Target, a DUF6673 family protein from Bacillota (possibly a single domain of it): MILKLNDTEIELDFDICEPDTLEKYEKSLDKVIEKTTFNEKDKLSTSEKVRIQCLAVFEFFDSVFGEGSKEDIFGEKVNLRDCLIAFNQVIEEAARQNKEIEELTNKYTPNRAQRRHKKNVGV

Starting design, a 75-residue minibinder: MRFRRLFRNFSAYLERLKKLMEDLIFEMMEEAMRENGGISDDDYAEFESEYEEFKESFEKVKKSVEEQEELEEEQ

Modelled complex:
Amino acid sequence: MILKLNDTEIELDFDICEPDTLEKYEKSLDKVIEKTTFNEKDKLSTSEKVRIQCLAVFEFFDSVFGEGSKEDIFGEKVNLRDCLIAFNQVIEEAARQNKEIEELTNKYTPNRAQRRHKKNVGV
Amino acid sequence: MRFRRLFRNFSAYLERLKKLMEDLIFEMMEEAMRENGGISDDDYAEFESEYEEFKESFEKVKKSVEEQEELEEEQ
Repeated sequence: MILKLNDTEIELDFDICEPDTLEKYEKSLDKVIEKTTFNEKDKLSTSEKVRIQCLAVFEFFDSVFGEGSKEDIFGEKVNLRDCLIAFNQVIEEAARQNKEIEELTNKYTPNRAQRRHKKNVGV
Repeated sequence: MRFRRLFRNFSAYLERLKKLMEDLIFEMMEEAMRENGGISDDDYAEFESEYEEFKESFEKVKKSVEEQEELEEEQ
């Protein structure tokens, strides 16, 4: 995939058809969501929440694309906008790849797709 | 299977991201007013531009996730 950030394009190797890539993506995404789910009891400032969100995204990129990736993409800056735009592009690419897989599956088994919603029976 | 878990709680997460970005922009605008006695037209345009760029990225991801959730419901 091509990651576009601040007039820069970075080529990243991202294919969810590869089991190791898919596993890294799923685990790393769960960690981002977990680390950025704040309790109301925690008296975190907006600045603290922003830092936690950015650090979680940094860890996501290093886990999925390899150690050092966050430096290649973000440099030394901690910037919420940059982190979210980059992160969203990976999520969008995952959704795009998954939709492509589902369209290929549906194209070859259209009658099976129609039968699936009838199997929603525990009765 | 794996793809269903991928998007299961993501809509709630996206709403939290939207609010965090809105809170940040609002606090930056308030700080600028406090320190400078107001917001210049250039500063206001910059804040608007940053929010619109984020908003475009956010809505694109949200639409893709919603389309994926609809496909999974039909299965």

The site was mostly helical, with a nonpolar stretch (target L29, V32, I33, V50, L80, L84, F87, I91) bordered by polar residues such as T37, Q53, R81, N88 and E92. The binder met it with two helices. Structures and outcomes alike were computed, so every statement about binding is a prediction with no measurement behind it.

## Candidate 1: positions 24 and 50

L to Y at position 24, with E to I at position 50, ranked better and became the running best. On helix 1, Y24 kept the leucine's contacts with target V50 and L80 but left T46. On helix 2, I50 rested against target R81, which the glutamate had only grazed. Both offered more nonpolar surface, though neither was tested alone.

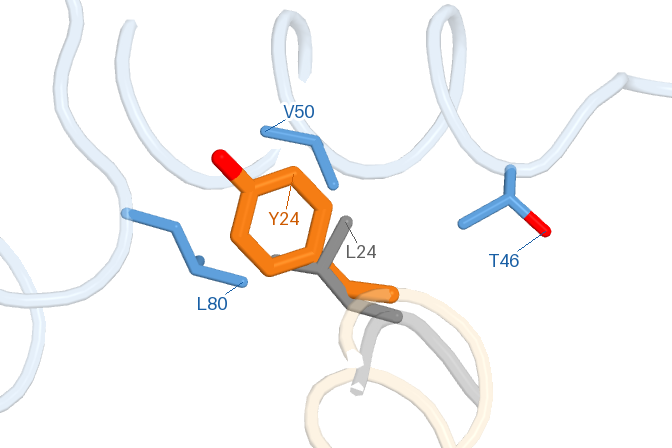
L to Y at position 24 beside target T46, V50 and L80, with the old side chain gray, the new one orange and the target blue. Only one of the repeated predictions is pictured each time, with dashes for its possible hydrogen bonds; the description keeps to bonds found in a majority of the models.

## Candidate 2: position 3

F to M at position 3 came out ahead in the prediction and was carried forward. Near the start of helix 1, methionine retained target I16, L22 and N98 while giving up I101. A flexible chain may have fitted more easily than a rigid ring.

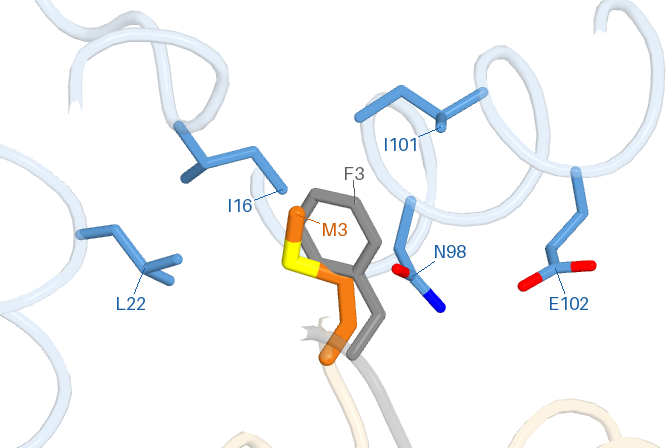
F to M at position 3, with target I16, L22, N98 and I101.

## Candidate 3: position 61

For V to T at position 61, the predicted effect was negative. Valine on helix 2 had lain against target N88 and I91. Threonine kept I91 and hydrogen-bonded to E92, but lost N88. The new bonding perhaps failed to repay placing a hydroxyl beside nonpolar surface.

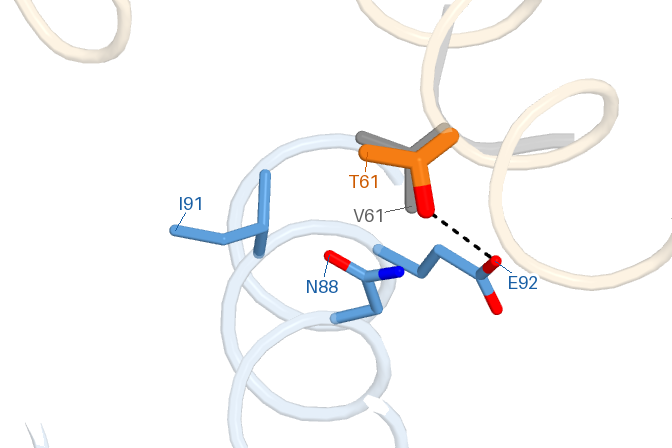
V to T at position 61, with target N88, I91 and E92.

## Candidate 4: positions 7 and 64

F to Y at position 7 and S to A at position 64 left predicted binding essentially unchanged, and the running best stood. Tyrosine only brushed target I91, A94 and A95, where phenylalanine had sat snugly, and alanine could not make the serine's hydrogen bond to E92. A new contact between binder L71 and target K99 may have compensated.

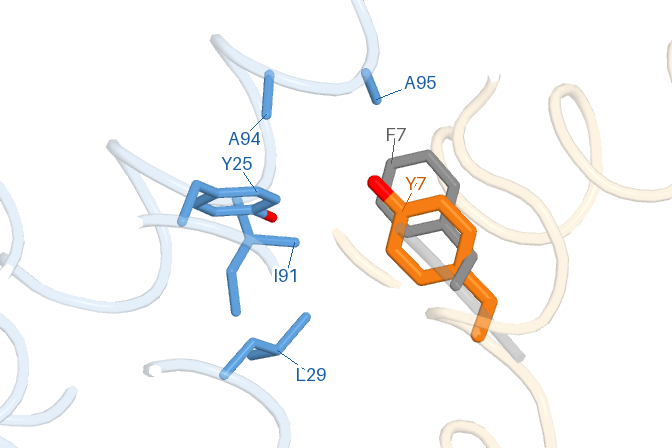
F to Y at position 7, with target Y25, I91, A94 and A95.

## Candidate 5: position 50

I to R at position 50 ranked worse. Arginine still reached target R81, but put two positive charges close together, so repulsion was the likely cost.

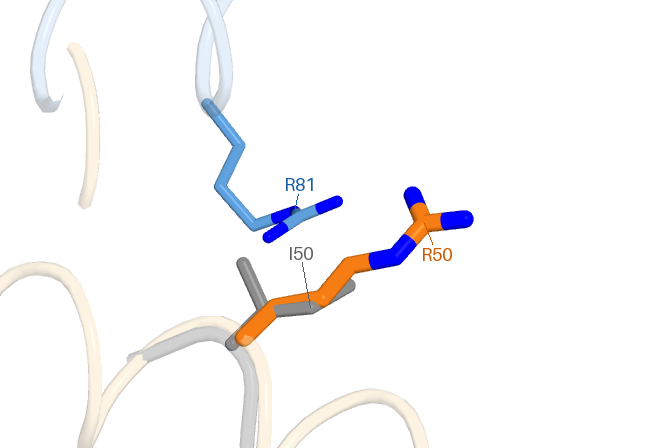
I to R at position 50, with target R81.

## Candidate 6: positions 16 and 75

R to M at position 16 plus Q to I at position 75 was inferior by the score. Methionine traded the arginine's hydrogen bond and packing with target T37 for contact with T36. At the binder's tail, a faint contact with target E102 disappeared. The lost hydrogen bond was a plausible cause, but was not isolated.

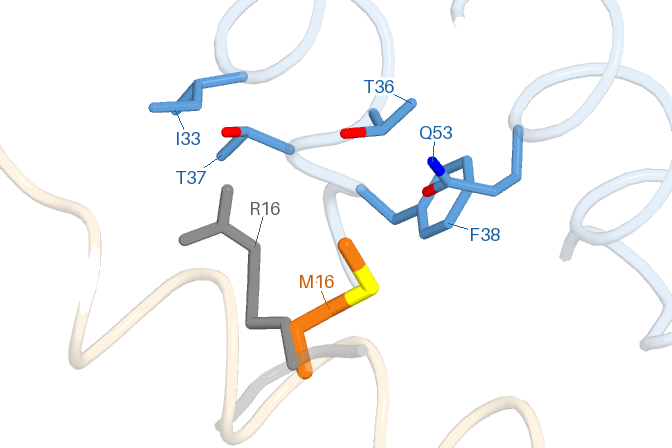
R to M at position 16, with target I33, T36 and T37.

## Candidate 7: positions 57 and 74

With S to H at position 57 and E to Q at position 74, predicted binding was reduced. Histidine spread over target I85, N88 and Q89 but lost the serine's hydrogen bond to N88. Position 74 had no lasting contact in either form, which pointed tentatively to position 57.

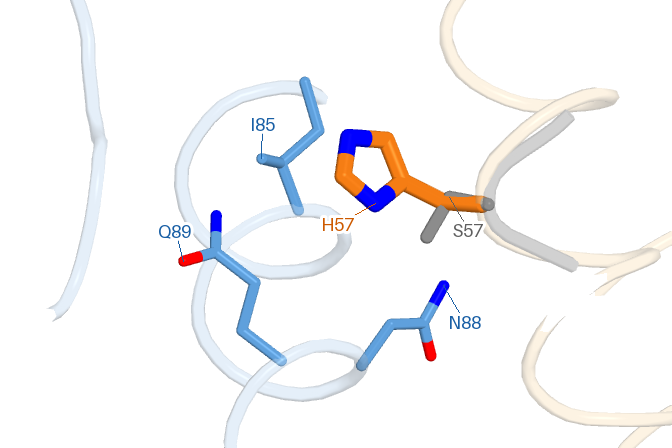
S to H at position 57, with target I85, N88 and Q89.

## Candidate 8: position 20

L to M at position 20 came out behind in the prediction. Leucine on helix 1 had nestled among target K49, V50, Q53 and L80. Methionine lost the nonpolar partners, V50 and L80, suggesting that the branched shape filled this spot better.

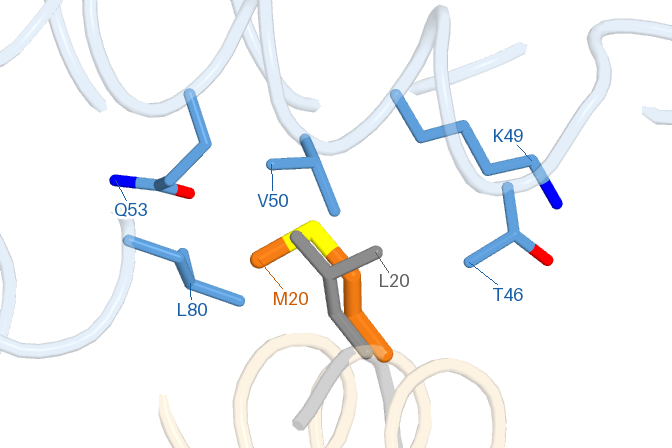
L to M at position 20, with target K49, V50, Q53 and L80.

## Candidate 9: position 13

Y to I at position 13 ranked far worse. The tyrosine on helix 1 had covered target V32, I33 and F87 and hydrogen-bonded to Q53. The variant could not be placed reliably, so its contacts were unknown, but isoleucine has neither the ring's reach nor its hydroxyl.

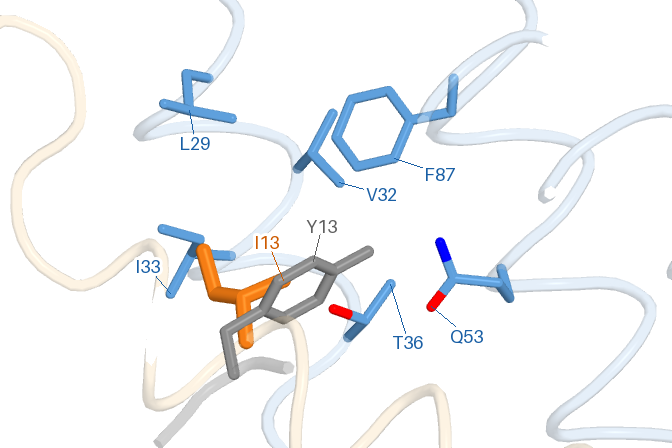
Y to I at position 13, laid onto the earlier design's pose, with target V32, I33, Q53 and F87.

## Candidate 10: positions 6 and 54

The predicted effect of L to D at position 6 with F to I at position 54 was strongly negative. Aspartate abandoned the leucine's contacts with target Y25 and N98, while I54 still met L84. The binder shifted, and its L20 and M21 lost target L80. A negative charge near target E26 and D30 may have been unwelcome, though the smaller residue at 54 could also have contributed.

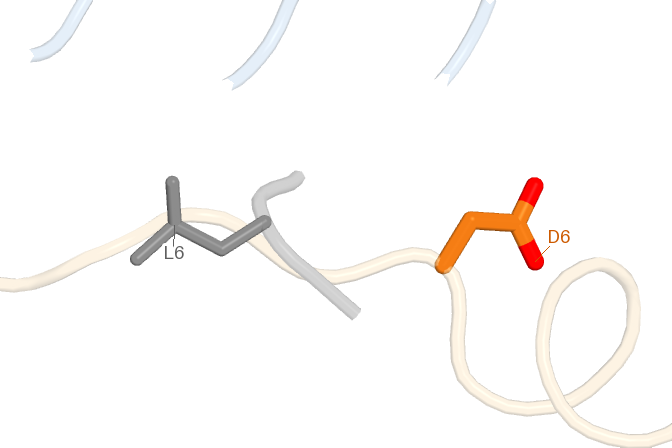
L to D at position 6, with the old binder laid onto the new pose and no target residue close enough to draw.

## Candidate 11: positions 10 and 11

F to A at position 10 and S to K at position 11 improved predicted binding, giving a new running best. Phenylalanine had contacted target L29, I33 and I91, whereas alanine just skimmed I91. Position 11 stayed clear of the target. Elsewhere, binder F7, L17 and M21 gained target N98, F87 and R81 respectively, although M3 lost I16 and L6 lost N98. Removing the ring may have let helix 1 settle differently, but the edits were not separated.

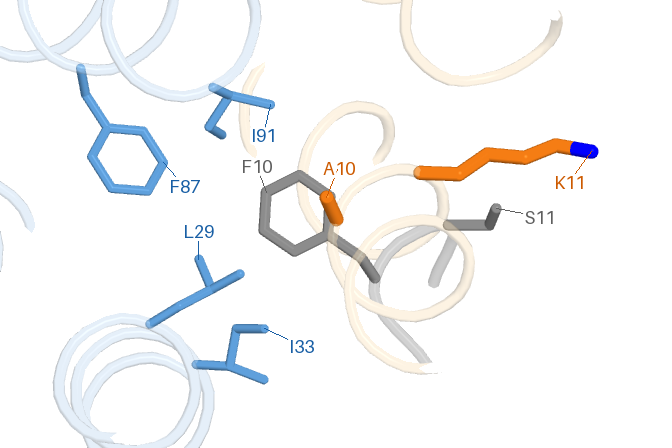
F to A at position 10 and S to K at position 11, with target L29, I33, F87 and I91.

## Candidate 12: positions 6 and 14

L to A at position 6 with L to Q at position 14 fell far behind in the prediction. Alanine scarcely reached target Y25 and E26, which leucine had covered. Q14 gained a hydrogen bond to N88, but binder M21 and Q68 lost contacts. As in candidate 10, losing L6 was a likely cost, again alongside another edit.

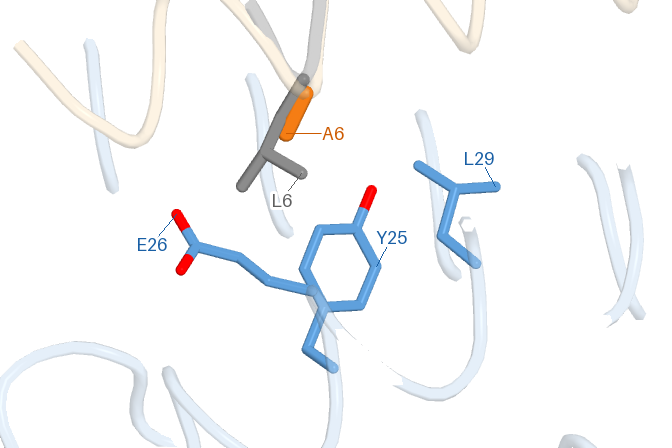
L to A at position 6, with target Y25, E26 and L29.

## Candidate 13: positions 23 and 72

D to K at position 23 plus E to R at position 72 was far inferior by the score, and gave no dependable pose. D23 had lightly touched target T46, and E72 had hydrogen-bonded to N98 while lying near E102. Relieving that like-charge pairing might have been expected to help, and the old contacts did not explain so large a drop.

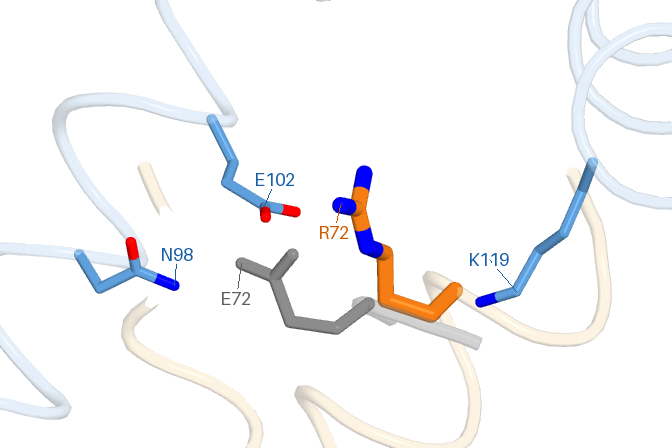
E to R at position 72, laid onto the earlier design's pose, with target N98, E102 and K119.

## Candidate 14: position 17

L to M at position 17 was superior by the score and became the running best. Methionine kept target Q53 and L84 and released F87, while binder Y13 added packing against Q53. The unbranched chain may have given the neighbouring tyrosine room.

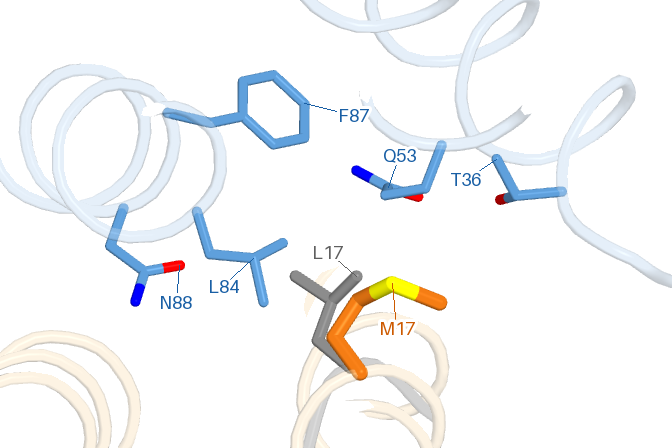
L to M at position 17, with target Q53, L84 and F87.

## Candidate 15: position 13

Y to Q at position 13 sharply reduced predicted binding. Glutamine still met target V32, I33 and F87, but hydrogen-bonded to T36 and lost Q53. Together with the isoleucine result, this suggested that the site favored an aromatic ring able to reach Q53.

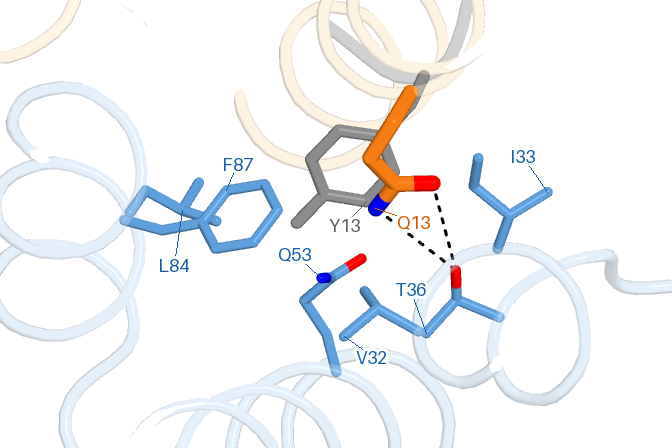
Y to Q at position 13, with target V32, I33, T36, Q53 and F87.

## Candidate 16: position 21

M to L at position 21 ranked much worse. Methionine on helix 1 had spanned target L80 and R81, and the shorter leucine held only L80. Reach probably mattered, though the drop was large for so modest a change in contacts.

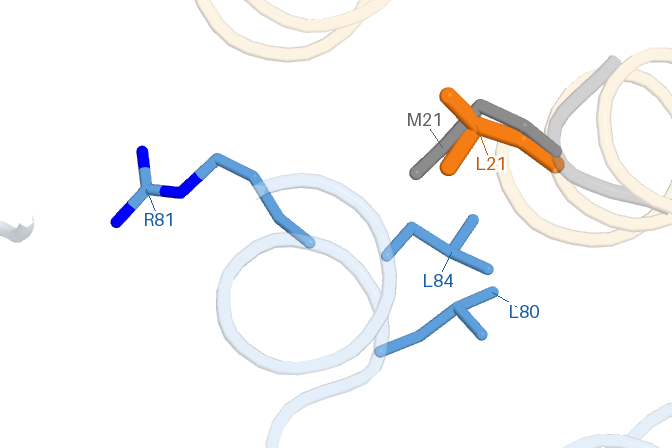
M to L at position 21, with target L80, R81 and L84.

## Candidate 17: positions 60 and 68

For K to L at position 60 with Q to E at position 68, the predicted effect was heavily negative, and the binder's placement was uncertain. K60 had only skirted target E92. Q68 had lain against A95 and K99, hydrogen-bonding to N98 and the K99 backbone. Glutamate lacks the amide's hydrogen-bond donor, a possible cause, and both edits also made the binder more negative near an acidic helix.

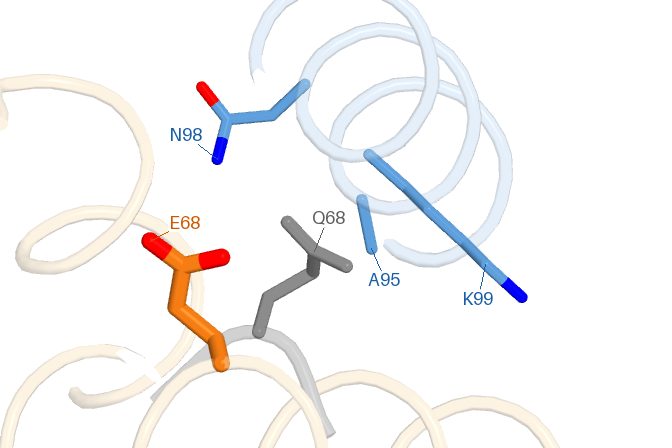
Q to E at position 68, laid onto the earlier design's pose, with target A95, N98 and K99.

## The resulting design

The overall best was candidate 14, which ranked far better than the start and had a confidently predicted interface. It carried M3, A10, K11, M17, Y24 and I50.

Final sequence: MRMRRLFRNAKAYLERMKKLMEDYIFEMMEEAMRENGGISDDDYAEFESIYEEFKESFEKVKKSVEEQEELEEEQ

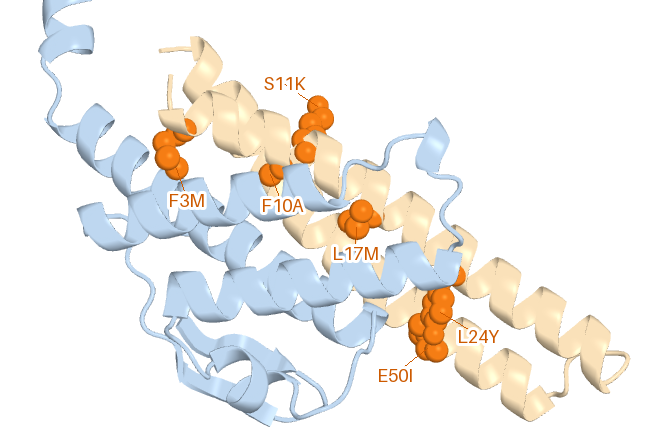
The whole final complex, with the target pale blue, the binder pale orange and side chains that differ from the start as orange spheres.

## What this target wants

On binder helix 1, the predictions favored tyrosine at 13, covering target V32, I33 and F87 and bonding to Q53. Aliphatic shape mattered position by position: branched leucine at 20 against target V50 and L80, but flexible methionine at 3, 17 and 21. Paired edits gave more tentative support to leucine at 6, a small residue at 10, arginine at 16 and tyrosine at 24.

On helix 2, they favored nonpolar I50 beside target R81 and V61 against I91. Less certainly, they favored keeping the hydrogen bonds from binder S57 to target N88 and from binder Q68 to target N98 and K99.

The predictions argued against a positive charge at 50, a polar residue at 61, removing the ring at 13, and probably shrinking or charging position 6. An added hydrogen bond did not by itself bring better predicted binding when existing packing was lost.